User: My target is a four helix bundle protein from Persicimonas caeni, and my binder is a nanobody. Where do they meet?

Target: MRYKRKYTRPHENWVIWKLAMTLCGLTYRITKQIPRDEMWGLQSQMRRAAVSIPSYIAEGAAKGTSRQLRKFLYDSRASLSELETQLKICDDIGFIHAKDIDSAYRVIDNLSPALQAFITSVEGQIKT

Starting nanobody: EVQLVESGGGLVQAGGSLRLSCVASGIDISGDLMAWYRQPPGNERDWVATIYDTQIFYADSVKGRFTVSRDNAKNTLYLQMNSLEPEDTATYYCWDLEEDIWGQGTLVTVSS

In silico complex, binder last:
């Protein structure tokens, strides 16, 4: 029987965290196609960027102020931009099948505006 | 067997309305992260709208015209499309992102 957690953290109910977790899992799956001699190069870099996206959201959510939350949301957005670029690199070089690149971009097209809207909301809370 | 089946597509004049349904079987979609996408003829699938629990958000091109809802008792996701325009012509798909399952699609044609 699996251990059942007594509580879930508030960020686990945020759509941006759920989308980021989905993108992370997809990135691990599709980067298996990257050549072995890139295991410690591009593959490792992409997986690190993908993990950072939901991790920064979670870290920001655990902070005590909106100003600190905003900082980590910016870091999450930056990691998302890094991953987008790495997907483009993989597409251009041919390391990852085009269908799988397209699948990642579909999730990003969902996540990117949701993350931006969340950031805008948090920024409004700070400016008062 | 896990399935998503879209229905409700058809031919409609510009300015008209349609309601699409996505019926799930083999899984419970209550609270799941789900989305509507559309594929215009000869184009890629584009994001339309997303629902997670009670959180809903829309692509700019459909905001204010389309409404997503979910009926947990019927295990069904809906897309209410109002003020339809010819550029809304596409095959519409539902996607359960948690299960990574797509429906087969339903065609919407908006005539001018």
């Amino acid at each position: 029987m699996r251990y059942k957690r007594k509580y879930t953290r508030p960020h686990e109910n945020w759509v941006i965290w759920k989308l980021a977790m989905t993108l992370c899992g997809l990135t691990y799956r599709i980067t298996k196609q990257i050549p072995r001699d890139e295991m410690w190069g591009l593959q490792s870099q992409m997986r690190r960027a993908a993990v950072s996206i939901p991790s920064y959201i979670a870290e920001g959510a655990a902070k005590g102020t909106s100003r600190q939350l905003r900082k980590f949301l910016y870091d999450s957005r930056a990691s998302l931009s890094e991953l987008e670029t790495q997907l483009k690199i993989c597409d251009d070089i041919g390391f990852i099948h085009a269908k799988d690149i397209d699948s990642a971009y579909r999730v990003i097209d969902n996540l990117s505006p949701a993350l931006q809207a969340f950031i805008t909301s948090v920024e409004g809370q700070i400016k008062t | 067997e896990v399935q998503l089946v879209e229905s409700g597509g058809g031919l409609v004049q510009a300015g008209g309305s349609l309601r699409l349904s996505c019926v799930a079987s083999g899984i419970d979609i209550s609270g799941d992260l789900m989305a509507w996408y559309r594929q215009p003829p000869g184009n890629e699938r584009d994001w339309v709208a997303t629902i997670y629990d009670t959180q809903i958000f829309y692509a700019d091109s459909v905001k204010g015209r389309f409404t997503v809802s979910r009926d947990n008792a019927k295990n069904t996701l809906y897309l209410q499309m109002n003020s339809l325009e010819p550029e809304d012509t596409a095959t519409y798909y539902c996607w359960d992102l948690e299960e990574d399952i797509w429906g087969q699609g339903t065609l919407v044609t908006v005539s001018s």

Expert: The site is mostly helical, including target N13, V15, K18 and L19 on one stretch and R106, N110, P113 and A114 on another. All three nanobody CDRs contribute, along with framework residues. Numbering is sequential along each chain, without an antibody scheme. All structures and binding changes here are computed predictions, not measurements.

User: What does Q55F do in the nanobody's CDR2?

Expert: Predicted affinity is far lower. Q55 hydrogen bonds to the backbone of target N13 and V15, which a phenylalanine side chain cannot do. That may be why the mutant has no reliable placement.

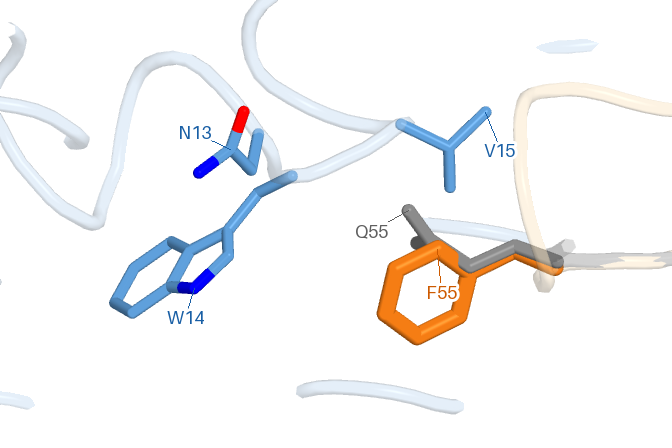
Q55F is overlaid on the earlier pose, with the old side chain gray, the new one orange, and target N13, W14 and V15 blue. Each close-up shows one of several predicted models, with close polar atoms joined by dashes; some don't hold up in repeat predictions, and the text doesn't count them.

User: And L33S, in CDR1?

Expert: The modelled interaction gets much weaker, and the pose becomes uncertain. L33 rests against target K18 and L19, and small, polar serine probably cannot replace that nonpolar contact.

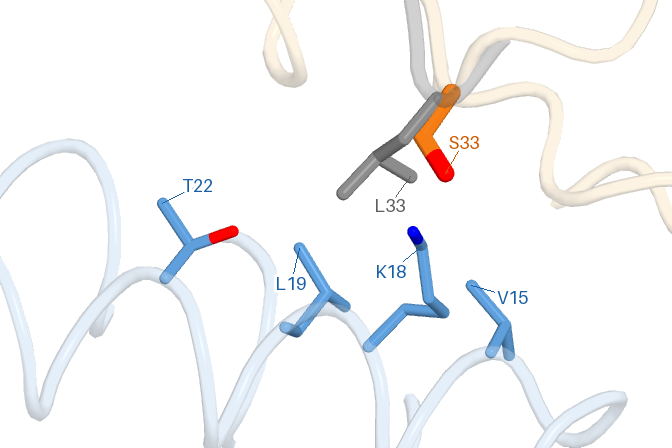
L33S is overlaid on the earlier pose near target K18 and L19.

User: What about Y52V, in CDR2?

Expert: This mutant is expected to be a far weaker binder. Y52 hydrogen bonds to the target's E12 backbone and lies against N13, W14, V15 and K18. No dependable pose emerges with valine, which is likely too short to span that patch.

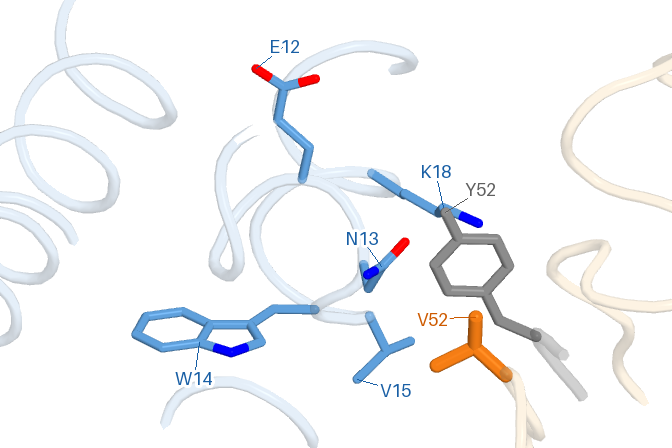
Y52V is shown with target E12, N13, W14, V15 and K18.

User: How does T50D fare in the same CDR?

Expert: It is predicted to bind much more weakly. T50 touches and hydrogen bonds to target N110. The mutant's placement is unresolved, but burying a carboxylate there may be costly.

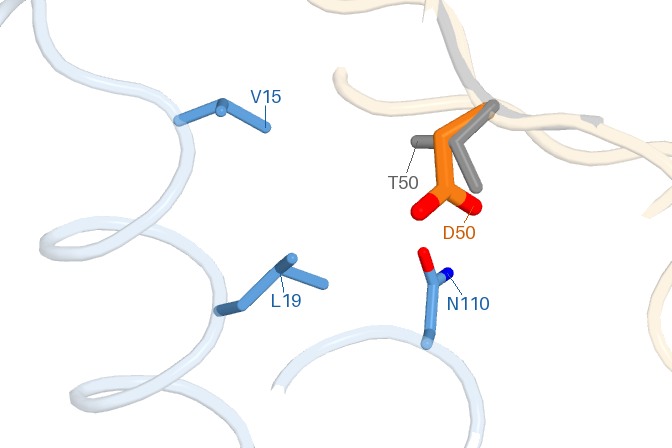
T50D is overlaid on the earlier pose beside target V15, L19 and N110.

User: What happens with A35S, in CDR1?

Expert: The modelled interaction gets stronger, making this the current lead. Alanine only grazes target N110, whereas serine's hydroxyl hydrogen bonds to it with little added bulk. Binder Y37 gains a hydrogen bond to target D109, and binder D100 gains one to S103 plus a salt bridge with R106. These apparently outweigh the packing lost by binder L33, Y37 and W47 against target K18, R106 and N110, respectively.

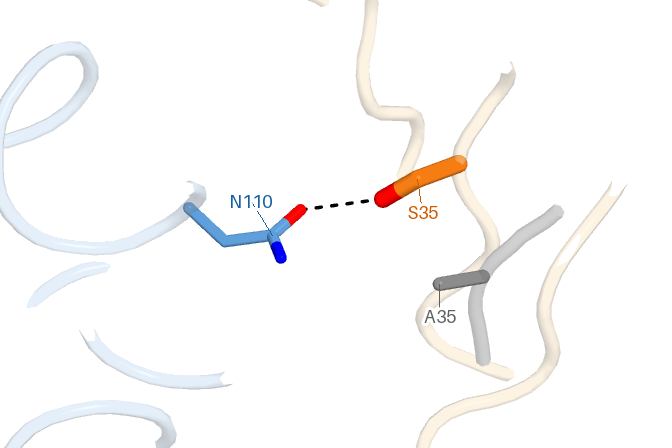
A35S is shown beside target N110.

User: Keeping S35, what does L97M do in CDR3?

Expert: Predicted affinity is lower. Either side chain touches target T22, so the local contact doesn't explain it. Elsewhere, the hydrogen bonds from binder Y37 to target D109 and binder D100 to target S103 disappear.

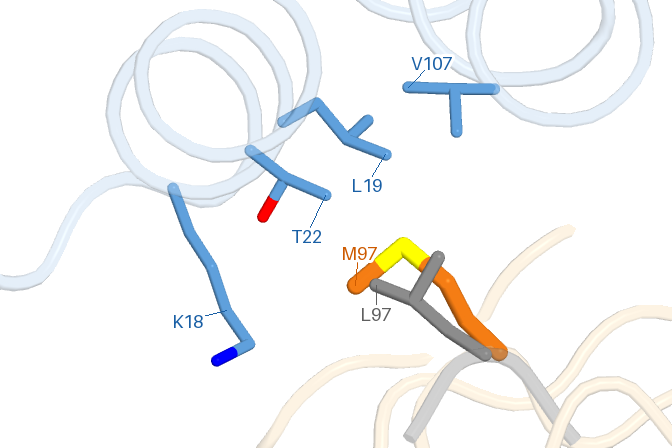
L97M appears with target K18, L19, T22 and V107.

User: And F57E, in CDR2?

Expert: A much weaker binder is expected. F57 covers target V15, N110, P113 and A114, while glutamate keeps only V15, suggesting that charge suits this largely nonpolar patch poorly. Binder W95 gains contact with target N110, but binder Y37 and Q55 lose their hydrogen bonds to D109 and N13, respectively.

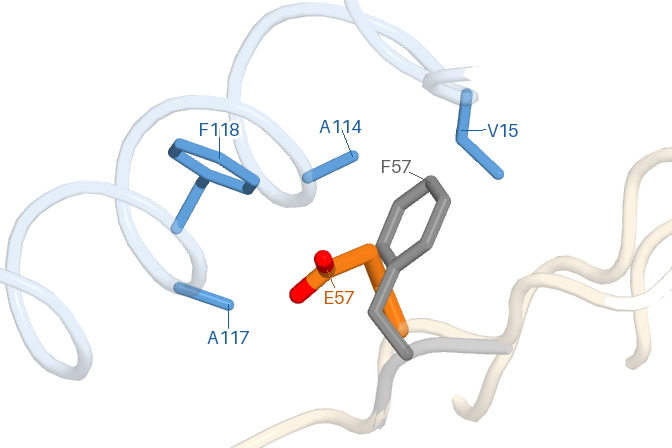
F57E is shown near target V15, A114, A117 and F118, with the old binder overlaid on the new pose.

User: What does L33R do?

Expert: It makes the modelled interaction far weaker, leaving no trustworthy pose. In the current lead, L33 sits against target L19. Together with the serine result, this suggests a need for a medium-sized hydrophobic side chain.

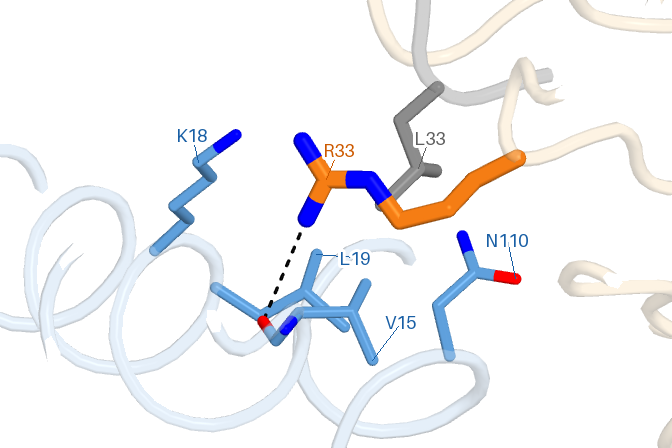
L33R appears among target V15, K18, L19 and N110.

User: How about Q55D?

Expert: Predicted affinity is much lower. Q55 touches target V15 and hydrogen bonds to the N13 and V15 backbone. The mutant cannot be placed reliably, perhaps because aspartate is shorter and lacks the amide's hydrogen bond donor.

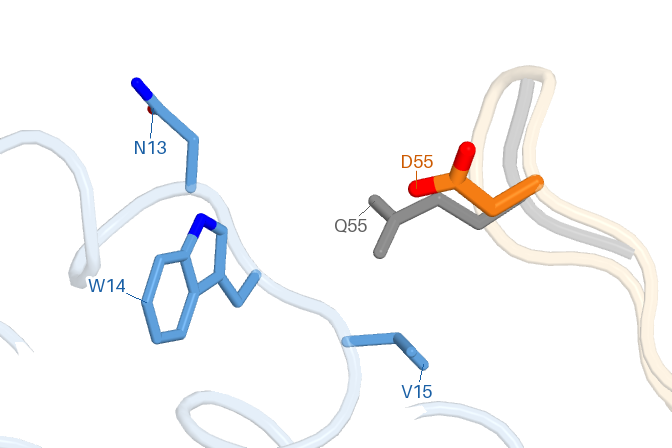
Q55D is overlaid on the earlier pose by target N13, W14 and V15.

User: And F57Y?

Expert: The mutant is predicted to bind more weakly. Its ring keeps target V15 and A114 and reaches A117, but leaves N110 and P113. Binder L33 gains contact with V15, while the hydrogen bonds to target D109 and S103 are lost. Accommodating the added hydroxyl may shift the interface.

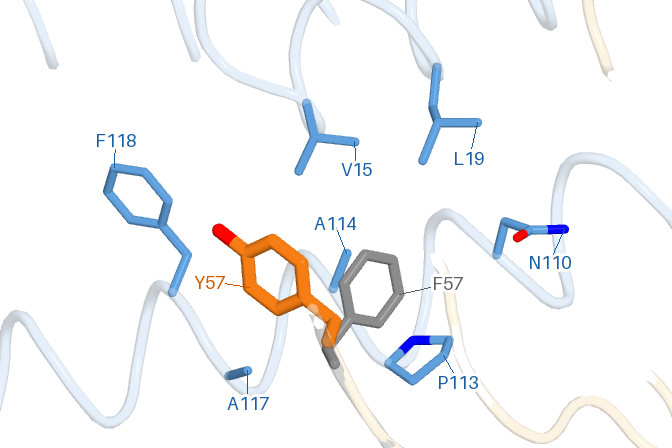
F57Y is shown with target V15, N110, P113, A114 and A117.

User: What comes of S35R?

Expert: The modelled interaction gets far weaker, with no clear docking position. S35 hydrogen bonds to target N110, and arginine is probably too large for that space.

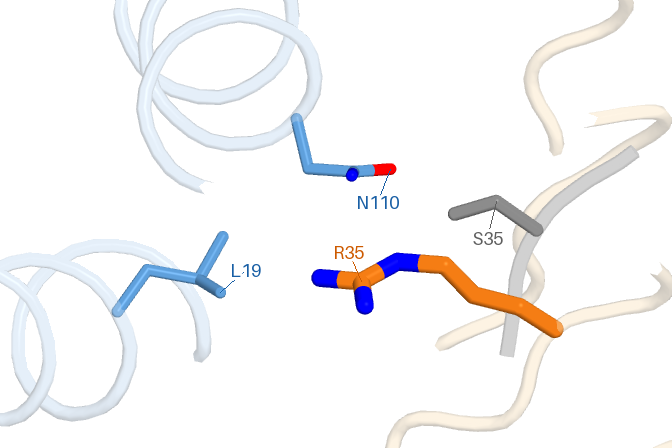
S35R appears beside target L19 and N110.

User: What about W95E, in CDR3?

Expert: This is expected to be a much weaker binder. W95 lies against target R106. Although glutamate could in principle pair with arginine, no convincing pose results, suggesting that the broad ring matters more than an opposite charge.

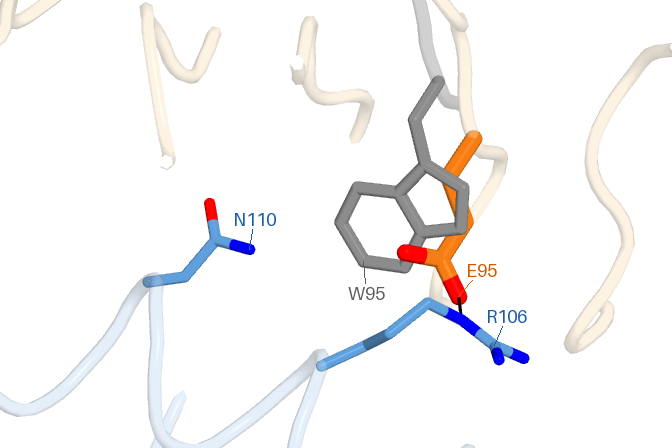
W95E is shown with target R106 and N110.

User: How does Y52W fare?

Expert: Predicted affinity is higher, and W52 joins S35 in the current lead. Just before this substitution, Y52 touches only target V15 and K18. Tryptophan keeps those and adds N13 and W14, so its larger ring plausibly covers the patch more fully.

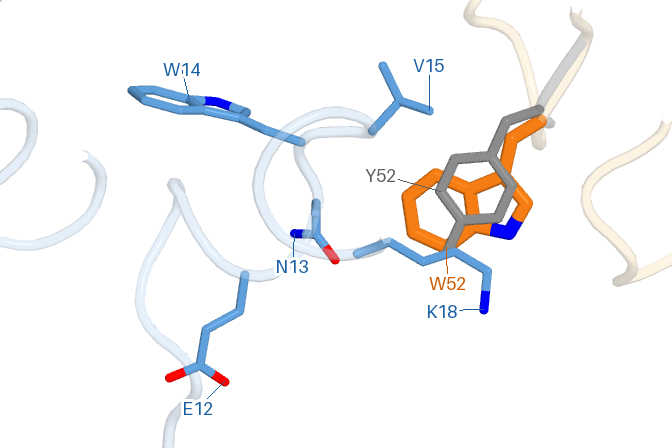
Y52W appears with target E12, N13, W14, V15 and K18.

User: On that background, what does Q55K do?

Expert: It is predicted to bind far more weakly, and its placement is doubtful. Q55 rests on target W14 and V15 while hydrogen bonding to the N13 and V15 backbone. Lysine's side chain can donate hydrogen bonds but cannot accept them. With phenylalanine and aspartate, it points to a need for the neutral amide.

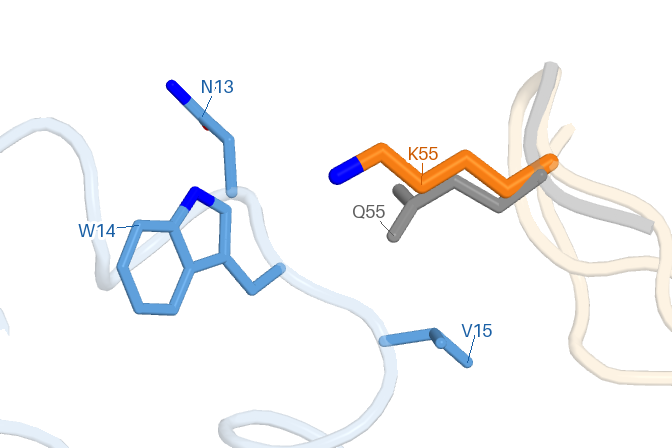
Q55K is overlaid on the earlier pose near target N13, W14 and V15.

User: And T50L?

Expert: This mutant is predicted to bind more tightly, so L50 is carried forward with S35 and W52. Leucine gives up threonine's hydrogen bond to target N110 but still touches that residue, and binder F57 gains contact with target F118. Nonpolar filling seems more useful here than the bond, which also fits the aspartate result.

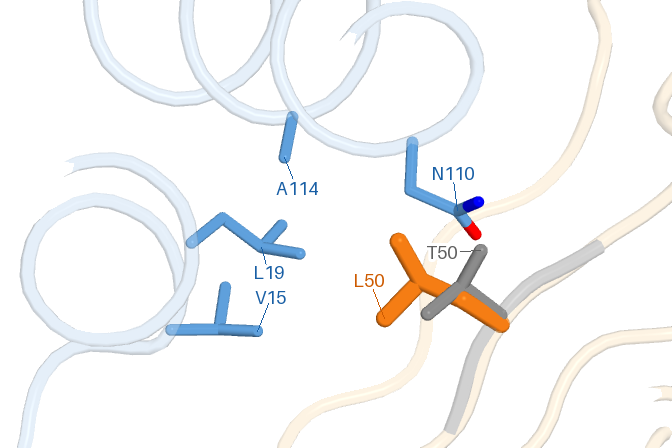
T50L is shown among target V15, L19, N110 and A114.

User: What if S35A now restores the original alanine?

Expert: Predicted affinity is far lower. The hydrogen bond to target N110 goes, and alanine makes no consistent target contact. Binder Y37 also loses its hydrogen bonds to target D109 and the R106 backbone, though binder W95 picks up V107. The serine hydroxyl appears to support the neighbouring polar network.

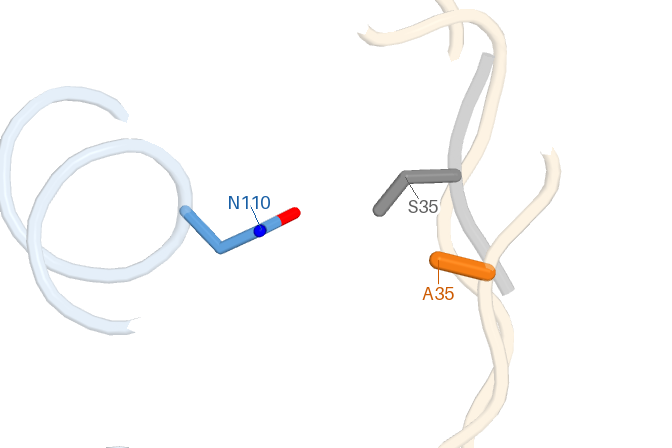
S35A appears next to target N110.

User: What happens with F57I?

Expert: The modelled interaction is about unchanged, and the current lead keeps F57. Phenylalanine contacts target V15, A114, A117 and F118, and isoleucine only A114 and A117. Given the glutamate and tyrosine results, being fully nonpolar may matter more than being aromatic.

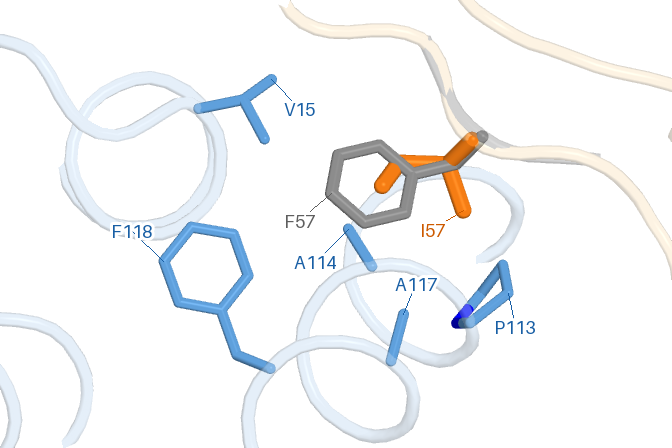
F57I is shown with target V15, A114, A117 and F118.

User: And L50I?

Expert: A weaker binder is expected. Isoleucine keeps leucine's contact with target N110 and adds V15, and other gains include a salt bridge from binder R45 to target D109. However, binder Y37 loses its hold on D109 and the R106 backbone. Branching nearer the main chain, as threonine also does, may fit less well.

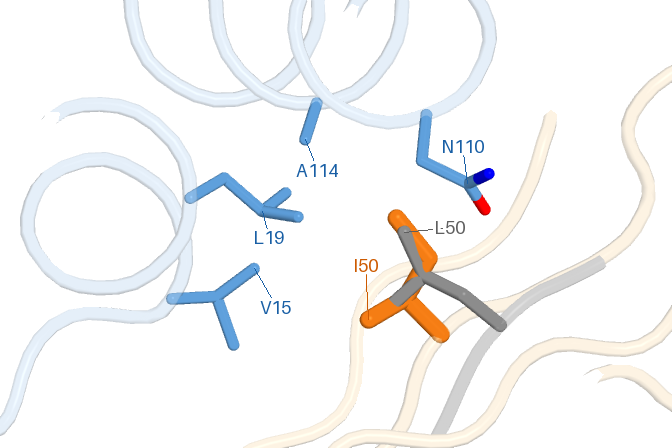
L50I appears among target V15, L19, N110 and A114.

User: Which design comes out best overall?

Expert: The nanobody carrying A35S, T50L and Y52W, whose predicted affinity is far higher than the starting design's and whose interface is modelled with confidence.

Final nanobody: EVQLVESGGGLVQAGGSLRLSCVASGIDISGDLMSWYRQPPGNERDWVALIWDTQIFYADSVKGRFTVSRDNAKNTLYLQMNSLEPEDTATYYCWDLEEDIWGQGTLVTVSS

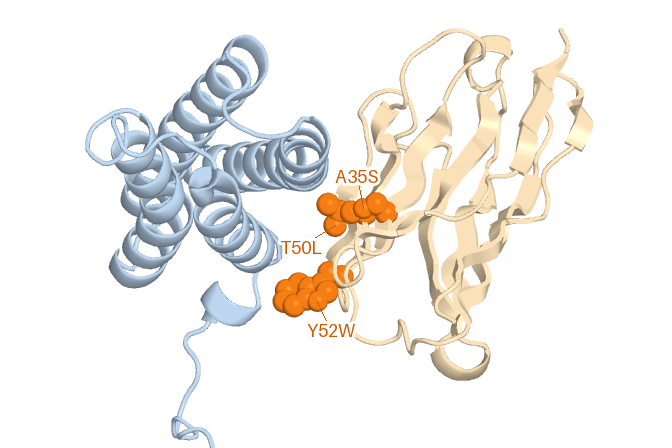
The whole final complex shows the target in pale blue and the binder in pale orange, with the A35S, T50L and Y52W side chains as orange spheres.

User: So what does this target want from a binder?

Expert: The predictions favor hydrophobic coverage combined with precisely placed neutral hydrogen bonding groups. For coverage, they favor a large aromatic at binder position 52 against target N13, W14, V15 and K18, leucine at 33 against L19, leucine at 50 against N110, and tryptophan at 95 against R106. Binder position 57 takes phenylalanine or isoleucine over target A114 and A117.

For hydrogen bonds, they favor binder S35 at target N110 and binder Q55 at the N13 and V15 backbone. Binder Y37 and W47 add to the network around target N110, while binder E98 and D100 form salt bridges with K18 and R106, although no substitution tests these positions directly.

The predictions argue against shrinking binder positions 33 or 52, removing the hydroxyl at 35, adding one at 57, or replacing the amide at 55. They also prefer leucine to isoleucine at 50 and to methionine at 97. Most consistently, they disfavor new charge within the interface: every charged residue tried, at 33, 35, 50, 55, 57 and 95, gives much lower predicted affinity.